User: The target is a DUF1993 domain-containing protein from Paraburkholderia panacisoli.

Target sequence: MVFSLYDVSIPVMIRGLGIMSQYFEQASAFAAENNINPTVLVEARLAPDMLPLAGQVQRASDNAKGAIERLTGREMPSFPDNETTFADLQDRIKKTISLLEAVKPDEIKDSEDLHVEMRFGGVDNVLRRDTYALTFLLPSFFFHVTTMHNILRHNGLKIGKVDYIGALTRVEA

Starting nanobody, numbered sequentially along the chain: QVQLQESGGGLVQPGGSLRLSCAASGSVSSIDTLGWYRQPPGKQREWVATISYKDKIDYADSVKGRFAISRDNAKNTVYLQMNDLKPEDTAVYYCNAKGDSFQSWGQGTQVTVSS

This is the structural model for those sequences.
Amino acid sequence: MVFSLYDVSIPVMIRGLGIMSQYFEQASAFAAENNINPTVLVEARLAPDMLPLAGQVQRASDNAKGAIERLTGREMPSFPDNETTFADLQDRIKKTISLLEAVKPDEIKDSEDLHVEMRFGGVDNVLRRDTYALTFLLPSFFFHVTTMHNILRHNGLKIGKVDYIGALTRVEA
Amino acid sequence: QVQLQESGGGLVQPGGSLRLSCAASGSVSSIDTLGWYRQPPGKQREWVATISYKDKIDYADSVKGRFAISRDNAKNTVYLQMNDLKPEDTAVYYCNAKGDSFQSWGQGTQVTVSS
């Protein structure tokens, strides 16, 4: 079995954004049950210098948009970081998923001669596309999904790894 | 790790102009995007303009054609030229810097557009 760059990037990120969307449904129910203003959760963070919950969603969304630009050459719309509600953040997730769903497999070529230019930690990098996808894109994207999970867990949501992994596609018996 | 200081706000008549400056210091090489946001009286903070390290510029629809964002990399400073100012442009204007895992805000500068 051979995986394309498309297979390891686009549907994987759609699934991860879906988990973030499910977390907002659970966070909304949790806030209602505990008489918590949702703004408290939107602004919650694990440390003073870390991004809050909203920022984790924004960075995961930007990772996905950046992947489309770098792997297809498309120019993506700018999403300002001005979300203040669960609904705002859900809308950003939905828009990001729609952008990912519009990518066709044949737009992402697996050529070794095609590289990704990207900046990380103040350093400009030129990477092979597979190195970019496997060593930067996926780890960075799921860093933010996991950090969202941990912010919500820290604030009392009863979520665990089963929620983070999501439903598995099983081989039928 | 990134500190931002805005300047250039003030009182101006409708139709007037102001230029805002924002000086960045600290870990400035880690900044991917610089921008301006504003908070009108009694309203939530709203996005105005951004400029990426590749000089991609985006504006909110309400300011297109009137505002211009630019930067001076030698001074680590971003500017917002605001022309044809209107009363609805009255707000505290905030400079914003974002990197891969951080976001920093300035303390803001007041812009008041009134007769």
């Amino acid at each position: 079995m051979v995986f394309s760059l498309y297979d390891v990037s686009i549907p994987v990120m759609i699934r991860g954004l879906g988990i973030m969307s499910q977390y907002f449904e659970q966070a909304s129910a949790f806030a209602a049950e505990n008489n918590i203003n949702p703004t408290v959760l939107v602004e919650a963070r694990l440390a003073p210098d870390m991004l809050p919950l909203a920022g984790q969603v924004q960075r995961a969304s930007d990772n996905a948009k950046g992947a489309i630009e770098r792997l297809t050459g498309r120019e993506m719309p700018s999403f300002p970081d001005n979300e203040t509600t669960f609904a705002d953040l859900q809308d950003r997730i939905k828009k990001t998923i729609s952008l990912l769903e519009a990518v066709k497999p044949d737009e992402i070529k697996d050529s070794e001669d095609l590289h990704v230019e990207m900046r990380f930690g103040g350093v400009d990098n030129v990477l092979r596309r597979d190195t970019y996808a496997l060593t930067f894109l996926l780890p960075s994207f799921f860093f933010h999904v996991t950090t969202m999970h941990n912010i919500l867990r820290h604030n009392g949501l009863k979520i665990g790894k089963v929620d983070y992994i999501g439903a598995l596609t099983r081989v039928e018996a | 790790q990134v500190q931002l200081q805005e300047s250039g706000g003030g009182l101006v008549q409708p139709g007037g102009s102001l230029r805002l400056s924002c000086a960045a210091s600290g870990s400035v090489s880690s900044i991917d995007t610089l921008g301006w946001y504003r908070q009108p009286p009694g309203k939530q903070r709203e996005w105005v303009a951004t400029i990426s390290y590749k000089d991609k510029i985006d504006y909110a629809d309400s300011v297109k054609g009137r505002f211009a964002i630019s930067r001076d990399n030698a001074k680590n400073t971003v500017y917002l030229q605001m022309n044809d100012l209107k009363p609805e442009d009255t707000a505290v204007y905030y400079c914003n810097a974002k990197g891969d895992s951080f976001q920093s805000w300035g303390q803001g500068t007041q812009v008041t557009v009134s007769s």

All structures and changes in binding here come from computation, not measurement.

How does K98P look for binding?

Model: Poor; predicted binding deteriorates. The nanobody's Lys98, in CDR3, forms a salt bridge with target Asp81 while lying near the like-charged Arg59. Proline removes that charge and constrains the backbone, either of which could explain why the mutant has no reliable pose.

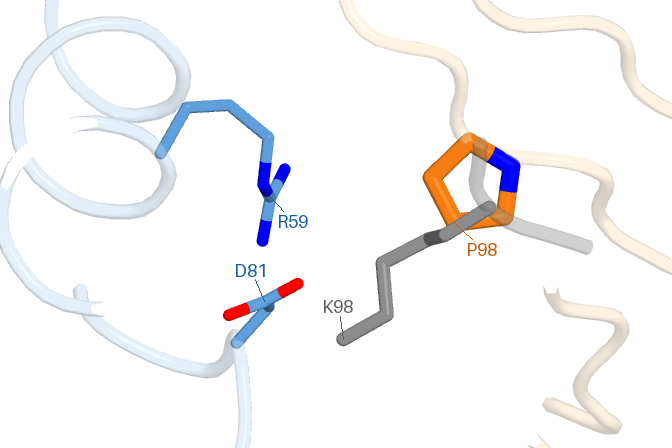
K98P beside target Arg59 and Asp81, with the old side chain in gray, the new one in orange and target residues in blue. In every panel, a dashed line is a polar contact in that particular model; a bond that most other predictions lack is treated as absent in the text.

User: Should I prioritize Y53M with S101K and F102M when choosing which binders to make?

Model: No, deprioritize it; predicted binding falls. Tyr53 in CDR2 rests against target Arg119, while Ser101 and Phe102 in CDR3 graze target Leu51. The mutant gives up two aromatic rings and adds a positive charge, but it cannot be placed with confidence, so the cause is unclear.

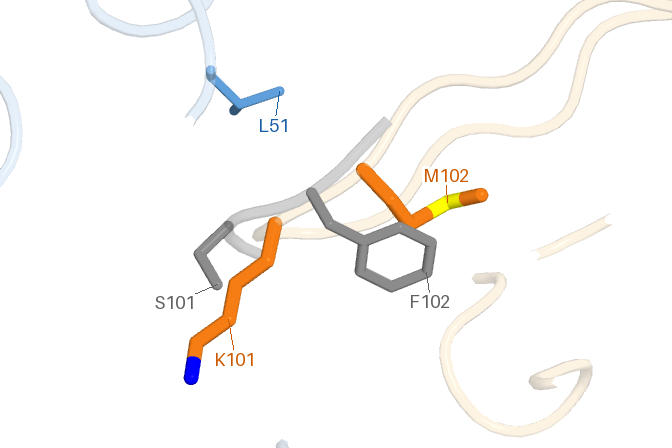
S101K and F102M near target Leu51.

User: Say whether D100S with S101G raises binding.

Model: It doesn't; it lowers predicted binding. The nanobody's Asp100 lies against target Phe120, and its Ser101 skims target Leu51. No dependable pose emerges with the smaller residues, which may offer too little surface or leave CDR3 too flexible.

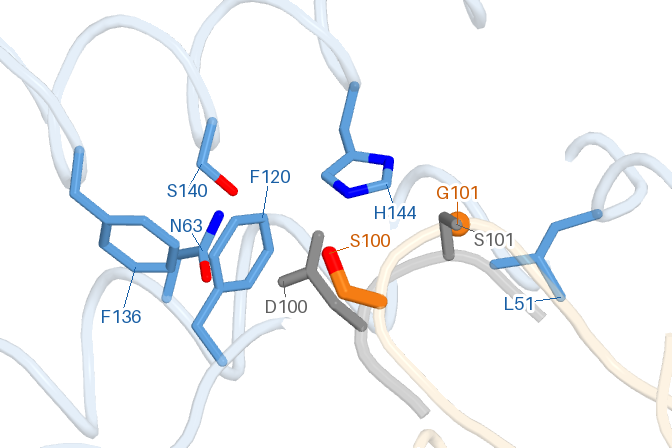
D100S and S101G among target Leu51, Phe120 and His144.

User: Would the mutant with D32R, D58H and F102W be preferred over the baseline for engaging the target?

Model: Yes, it is predicted to bind far better, and it becomes the baseline. In CDR2, Asp58 only brushes target Ser78, whereas His58 hydrogen-bonds to it and packs against both it and Pro80. In CDR1, Arg32 just reaches target Arg119, where Asp32 has no steady contact. Trp102 extends a light touch on target Leu51 to Asp49 and Met50.

The nanobody's Lys98 settles against Leu51 and away from Arg59, though it and framework Tyr37 lose their bonds to target Asp81. Better coverage of the target's loops may explain the gain, but no single mutation can take the credit.

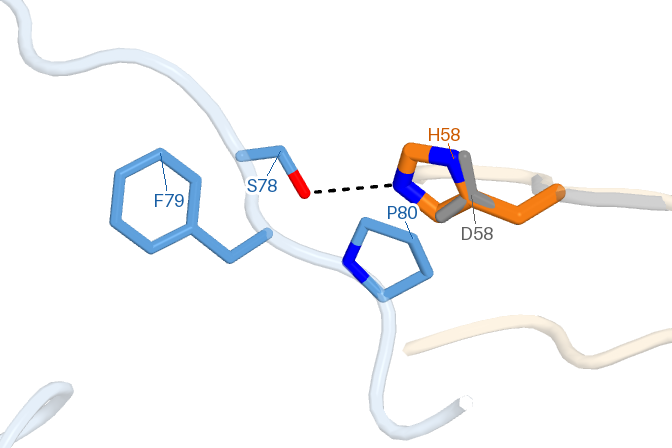
D58H beside target Ser78, Phe79 and Pro80, with the old binder laid onto the new pose.

User: With R32G, G99Y and S101H, does the nanobody still hold onto the target as well as before?

Model: No, its predicted hold is much weaker, with no trustworthy pose. In the baseline, Arg32 grazes target Arg119, Gly99 sits lightly by target Leu51 and Arg59, and Ser101 packs against target Phe143. Two new rings could crowd CDR3, although losing the arginine may also matter.

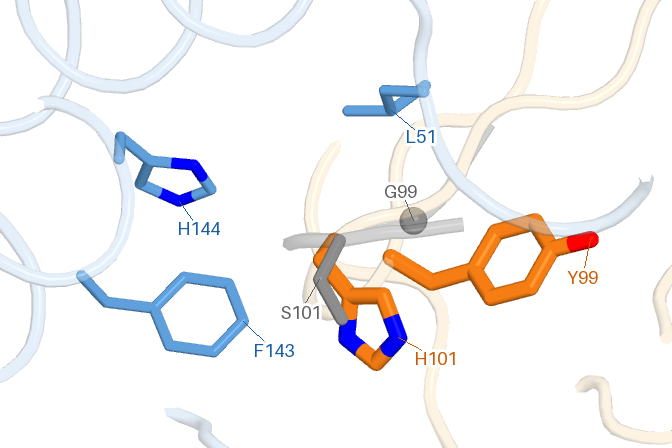
S101H and G99Y near target Leu51, Phe143 and His144.

User: How does S29E look for binding?

Model: Unremarkable, with predicted binding about unchanged, so the baseline stays. Ser29 in CDR1 makes a backbone hydrogen bond to target Arg119, while Glu29 leans on target Gly122 instead. The even trade suggests that this hydrogen bond is dispensable.

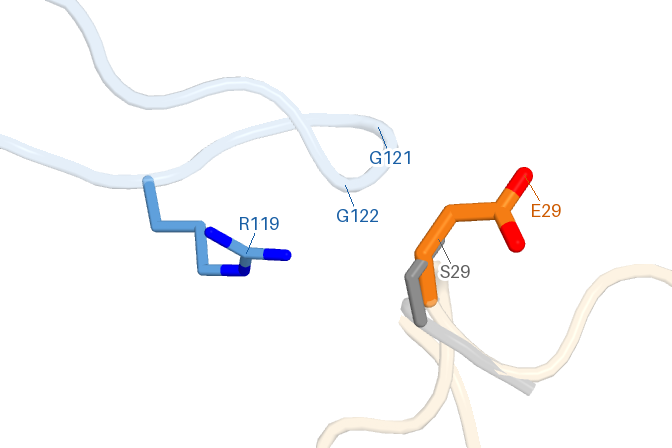
S29E beside target Arg119, Gly121 and Gly122.

User: Should I prioritize Y53F with D100P?

Model: No; predicted binding falls sharply. The nanobody's Tyr53 and Asp100 lie against the neighboring target residues Arg119 and Phe120. Phenylalanine keeps the ring but drops the hydroxyl, while proline removes a charge and restricts the CDR3 backbone. With no credible pose, the two effects cannot be separated.

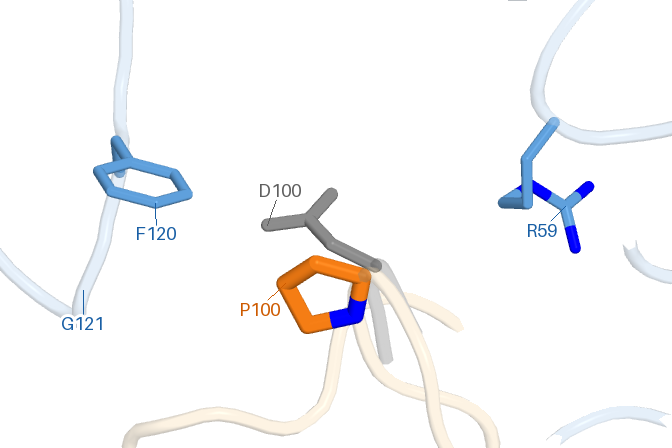
D100P near target Arg59, Phe120 and Gly121.

User: Say whether S101D raises binding.

Model: It does, by a large predicted margin, and this mutant is the new baseline. Asp101 packs against target Phe143 just as Ser101 does, and the only added contact puts the nanobody's Lys54 near the like-charged target Arg70. The contacts therefore don't explain the gain. A short, negatively charged side chain may suit the local electrostatics or steady CDR3.

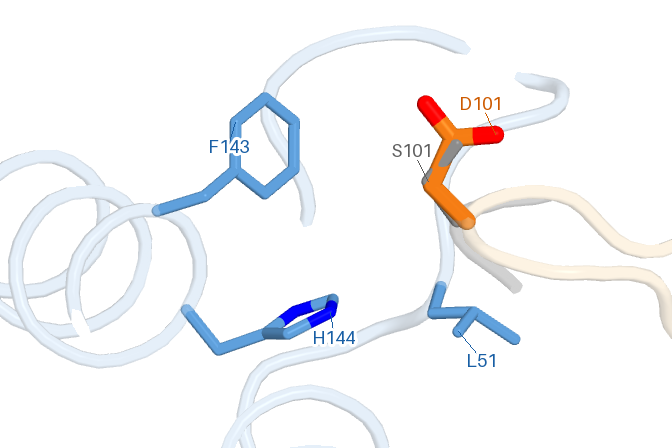
S101D beside target Leu51, Phe143 and His144.

User: Would the mutant with H58M, K98V and Q103W be preferred over the baseline?

Model: No, the baseline is predicted to bind better. Met58 trades histidine's hydrogen bond to target Ser78 for added packing on Phe79, and Tyr37 regains its bond to the target's Asp81 backbone. However, the baseline's Lys98 packs on target Leu51 and pairs with Asp81, whereas Val98 merely grazes Arg59. In CDR3, Trp103 keeps glutamine's contact with Leu51 and adds target Pro52, but loses the backbone hydrogen bond to Asp49. The CDR3 losses plausibly outweigh the extra packing.

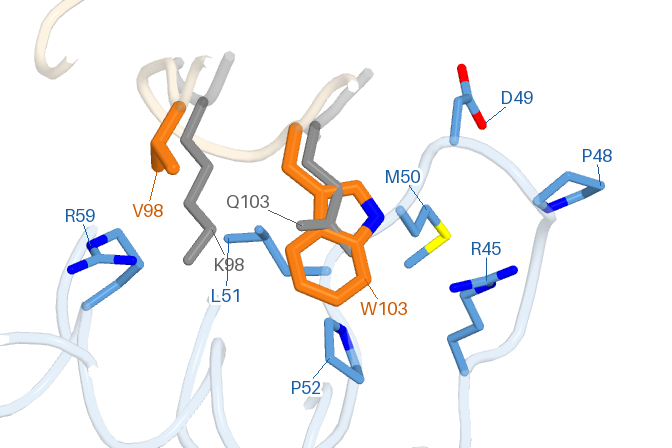
Q103W and K98V near target Asp49, Leu51, Pro52 and Arg59.

User: With H58D and Q103L, does the nanobody hold on as well as before?

Model: No, it is expected to hold on less well. Leu103 preserves both of glutamine's contacts, with the target's Asp49 backbone and Leu51. Asp58 still hydrogen-bonds to target Ser78 and touches Pro80, but the packing on Ser78 passes to the nanobody's Lys56. Lys98 also nears the positive target Arg59. These modest changes don't clearly implicate either mutation.

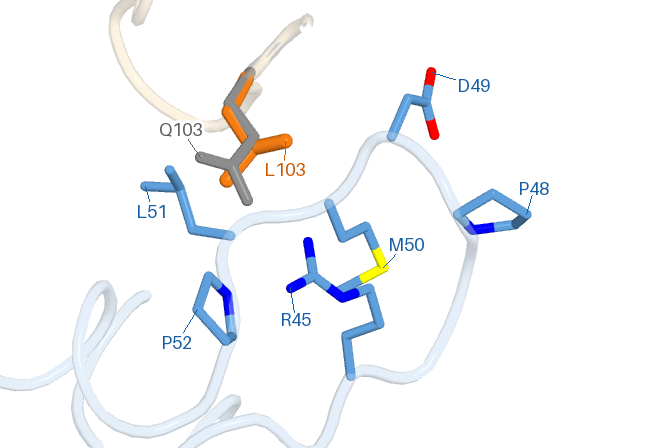
Q103L beside target Asp49, Met50 and Leu51.

User: How does D101I look for binding?

Model: Very poor; predicted binding deteriorates steeply. The nanobody's Asp101 sits against target Phe143, which might seem to invite a hydrophobic partner, yet isoleucine leaves no convincing pose. Its branched shape may fit badly, or the site may need a polar group.

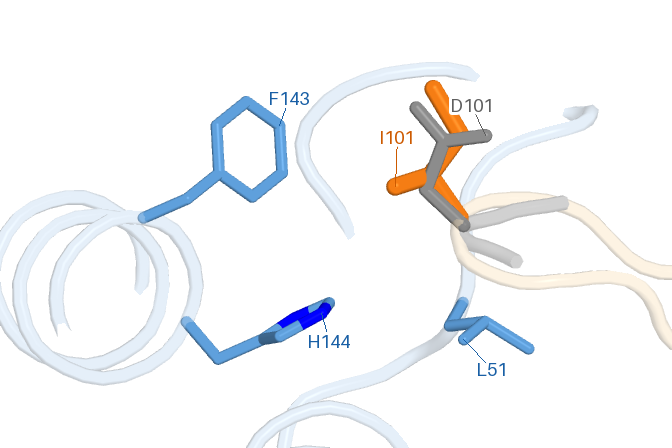
D101I near target Leu51, Phe143 and His144.

User: Should I prioritize S29N with H58M?

Model: Yes, prioritize it; predicted binding rises, making this the baseline. Met58 gives up histidine's hydrogen bond but spreads over target Ser78, Phe79 and Pro80, a largely nonpolar patch that should suit its flexible side chain. Asn29 replaces serine's backbone bond to target Arg119 with light contacts there and at Gly122.

In the framework, Tyr37 bonds to the target's Asp81 backbone and Gln44 meets target Thr84. The nanobody's Lys54 leaves target Arg70, while its Lys98 approaches Arg59. Methionine is a plausible contributor, but neither mutation is tested alone.

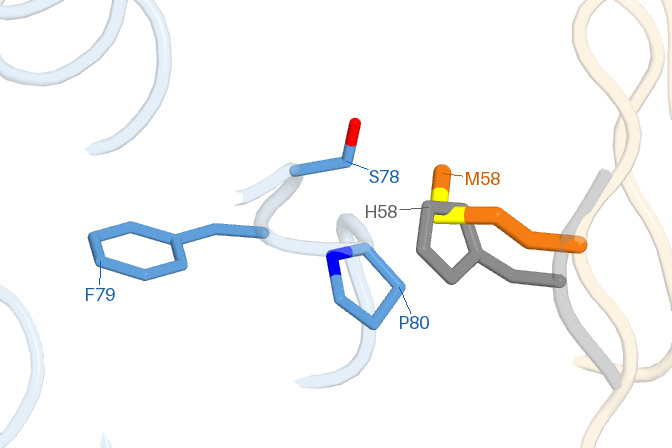
H58M beside target Ser78, Phe79 and Pro80.

User: Say whether R32S with K98H raises binding.

Model: It doesn't; it greatly lowers predicted binding. In this baseline, Arg32 hydrogen-bonds to the target's Arg119 backbone, while Ser32 makes no lasting contact. His98 rests on target Arg59 but lacks lysine's Asp81 salt bridge and Leu51 packing. The nanobody's Asp100 swaps its bond to target Gly121 for one to His144, and Gln44 leaves target Thr84. Both long, positive side chains may be serving as anchors.

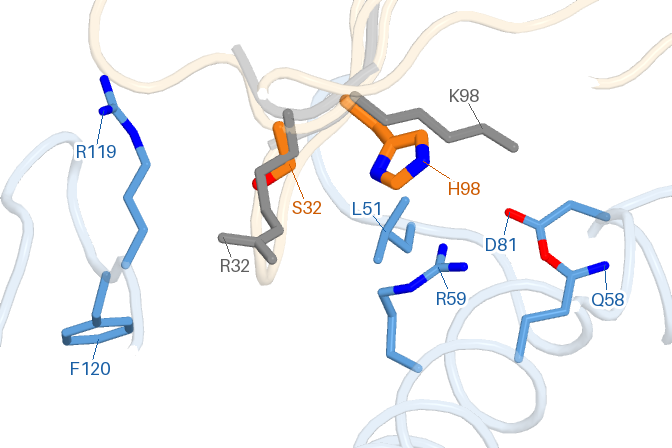
K98H and R32S near target Leu51, Arg59, Asp81 and Arg119.

User: Would D101A be preferred over the baseline?

Model: No, the baseline binds better in the prediction. Aspartate's packing on target Phe143 gives way to faint alanine contacts with Asp49, Met50, Leu51, Phe143 and His144. The nanobody's Lys98 also slips off Leu51. Since serine, isoleucine and alanine all trail aspartate, its charge and compact shape probably help seat CDR3.

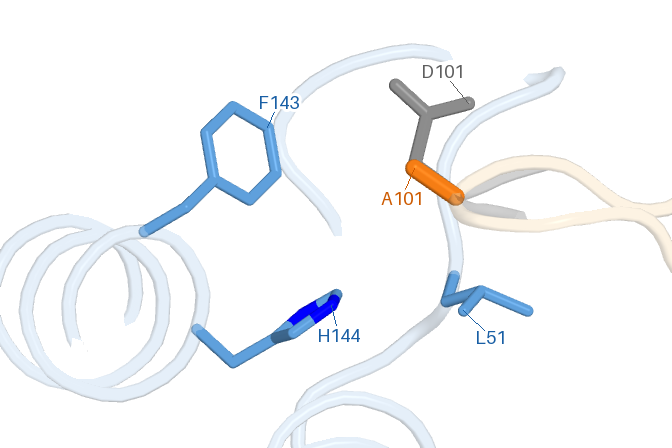
D101A beside target Leu51, Phe143 and His144.

User: With M58N, W102F and Q103N, does the nanobody hold on as well as before?

Model: No, its modelled hold is far weaker, and the pose moves. Asn58 keeps target Ser78 but loses Phe79 and Pro80. Phe102 brushes only target Leu51, where tryptophan also reaches Asp49. Asn103 loses the backbone bond to Asp49 and only skims Leu51 and Asp81.

The nanobody's Lys56 gains bonds to target Glu69 and Met76, and Gln44 trades packing on target Thr84 for a hydrogen bond. Meanwhile, Trp47 leaves target Asn82 and Lys98 leaves Leu51. The new polar contacts apparently cannot replace the lost packing.

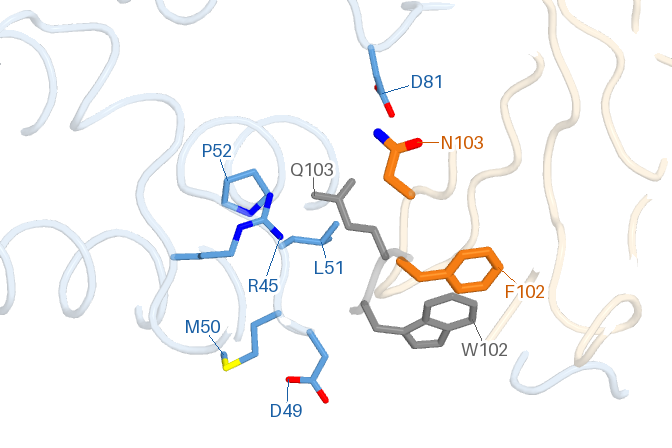
Q103N and W102F near target Asp49, Leu51 and Asp81.

User: How does R32D with M58D and W102F look for binding?

Model: Very poor; predicted binding drops heavily with these three starting residues restored. Asp32 loses arginine's bond to the target's Arg119 backbone. Asp58 hydrogen-bonds to target Ser78 but gives up Phe79 and Pro80, while Phe102 keeps tryptophan's light contacts. The nanobody's Lys98, Asp100 and Asp101 also lose their respective contacts with target Leu51, Gly121 and Phe143, suggesting that the replaced residues together help position CDR3.

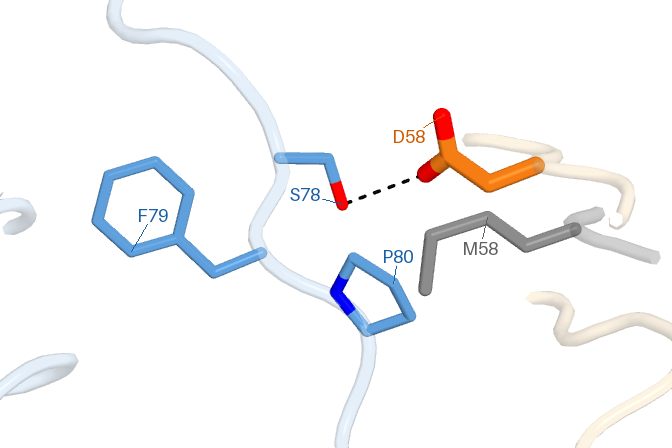
M58D beside target Ser78, Phe79 and Pro80.

User: Should I prioritize Q103S?

Model: No, deprioritize it; predicted binding falls a long way. Ser103 retains the backbone hydrogen bond to target Asp49 but loses glutamine's packing on Leu51, and the nanobody's Gln44 parts from target Thr84. The backbone bond alone seems insufficient without a side chain long enough to cover Leu51.

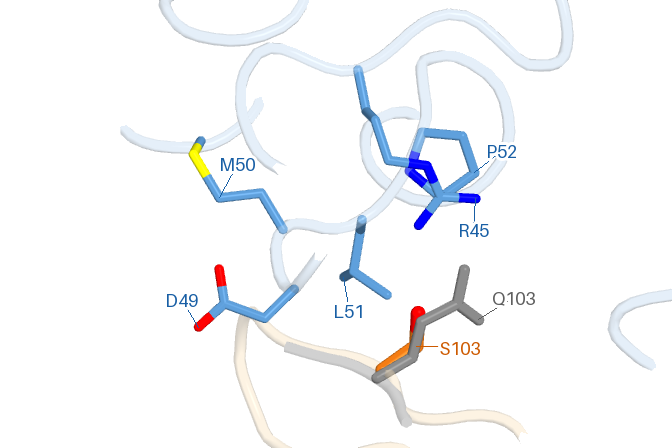
Q103S beside target Asp49, Met50 and Leu51.

User: Which design is best overall, and what does this target want from a binder?

Model: The best is the baseline reached with S29N and H58M. Relative to the start it carries S29N, D32R, D58M, S101D and F102W, and it is predicted to bind far better, with a confidently modelled interface.

Its sequence is: QVQLQESGGGLVQPGGSLRLSCAASGSVNSIRTLGWYRQPPGKQREWVATISYKDKIMYADSVKGRFAISRDNAKNTVYLQMNDLKPEDTAVYYCNAKGDDWQSWGQGTQVTVSS

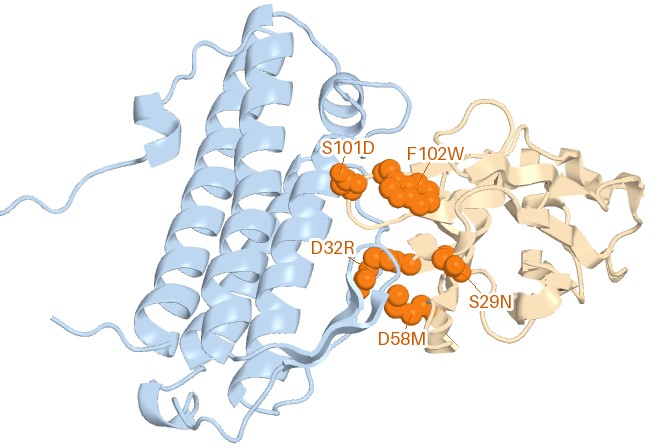
The whole final complex, with the target in pale blue, the binder in pale orange and the side chains that differ from the start as orange spheres.

In CDR3, the predictions favor Lys98 reaching target Asp81 and Leu51, compact and acidic Asp101 against target Phe143, and Gln103 covering Leu51 while its backbone bonds to Asp49. Each is supported by a single mutation.

With less certainty, since these change only in combinations, they favor a flexible, nonpolar Met58 across target Ser78 to Pro80, a long Arg32 and an aromatic Tyr53 at target Arg119, Asp100 at target Phe120 and Gly121, and Trp102 near target Leu51. Framework Tyr37, Gln44 and Trp47 add contacts along target Pro80 to Thr84, while the nanobody's position 29 appears tolerant.

The predictions argue against proline at nanobody position 98, isoleucine or alanine at 101 and serine at 103. More tentatively, they disfavor proline at 100, bulky rings at 99 and 101, and short side chains at 32 and 58.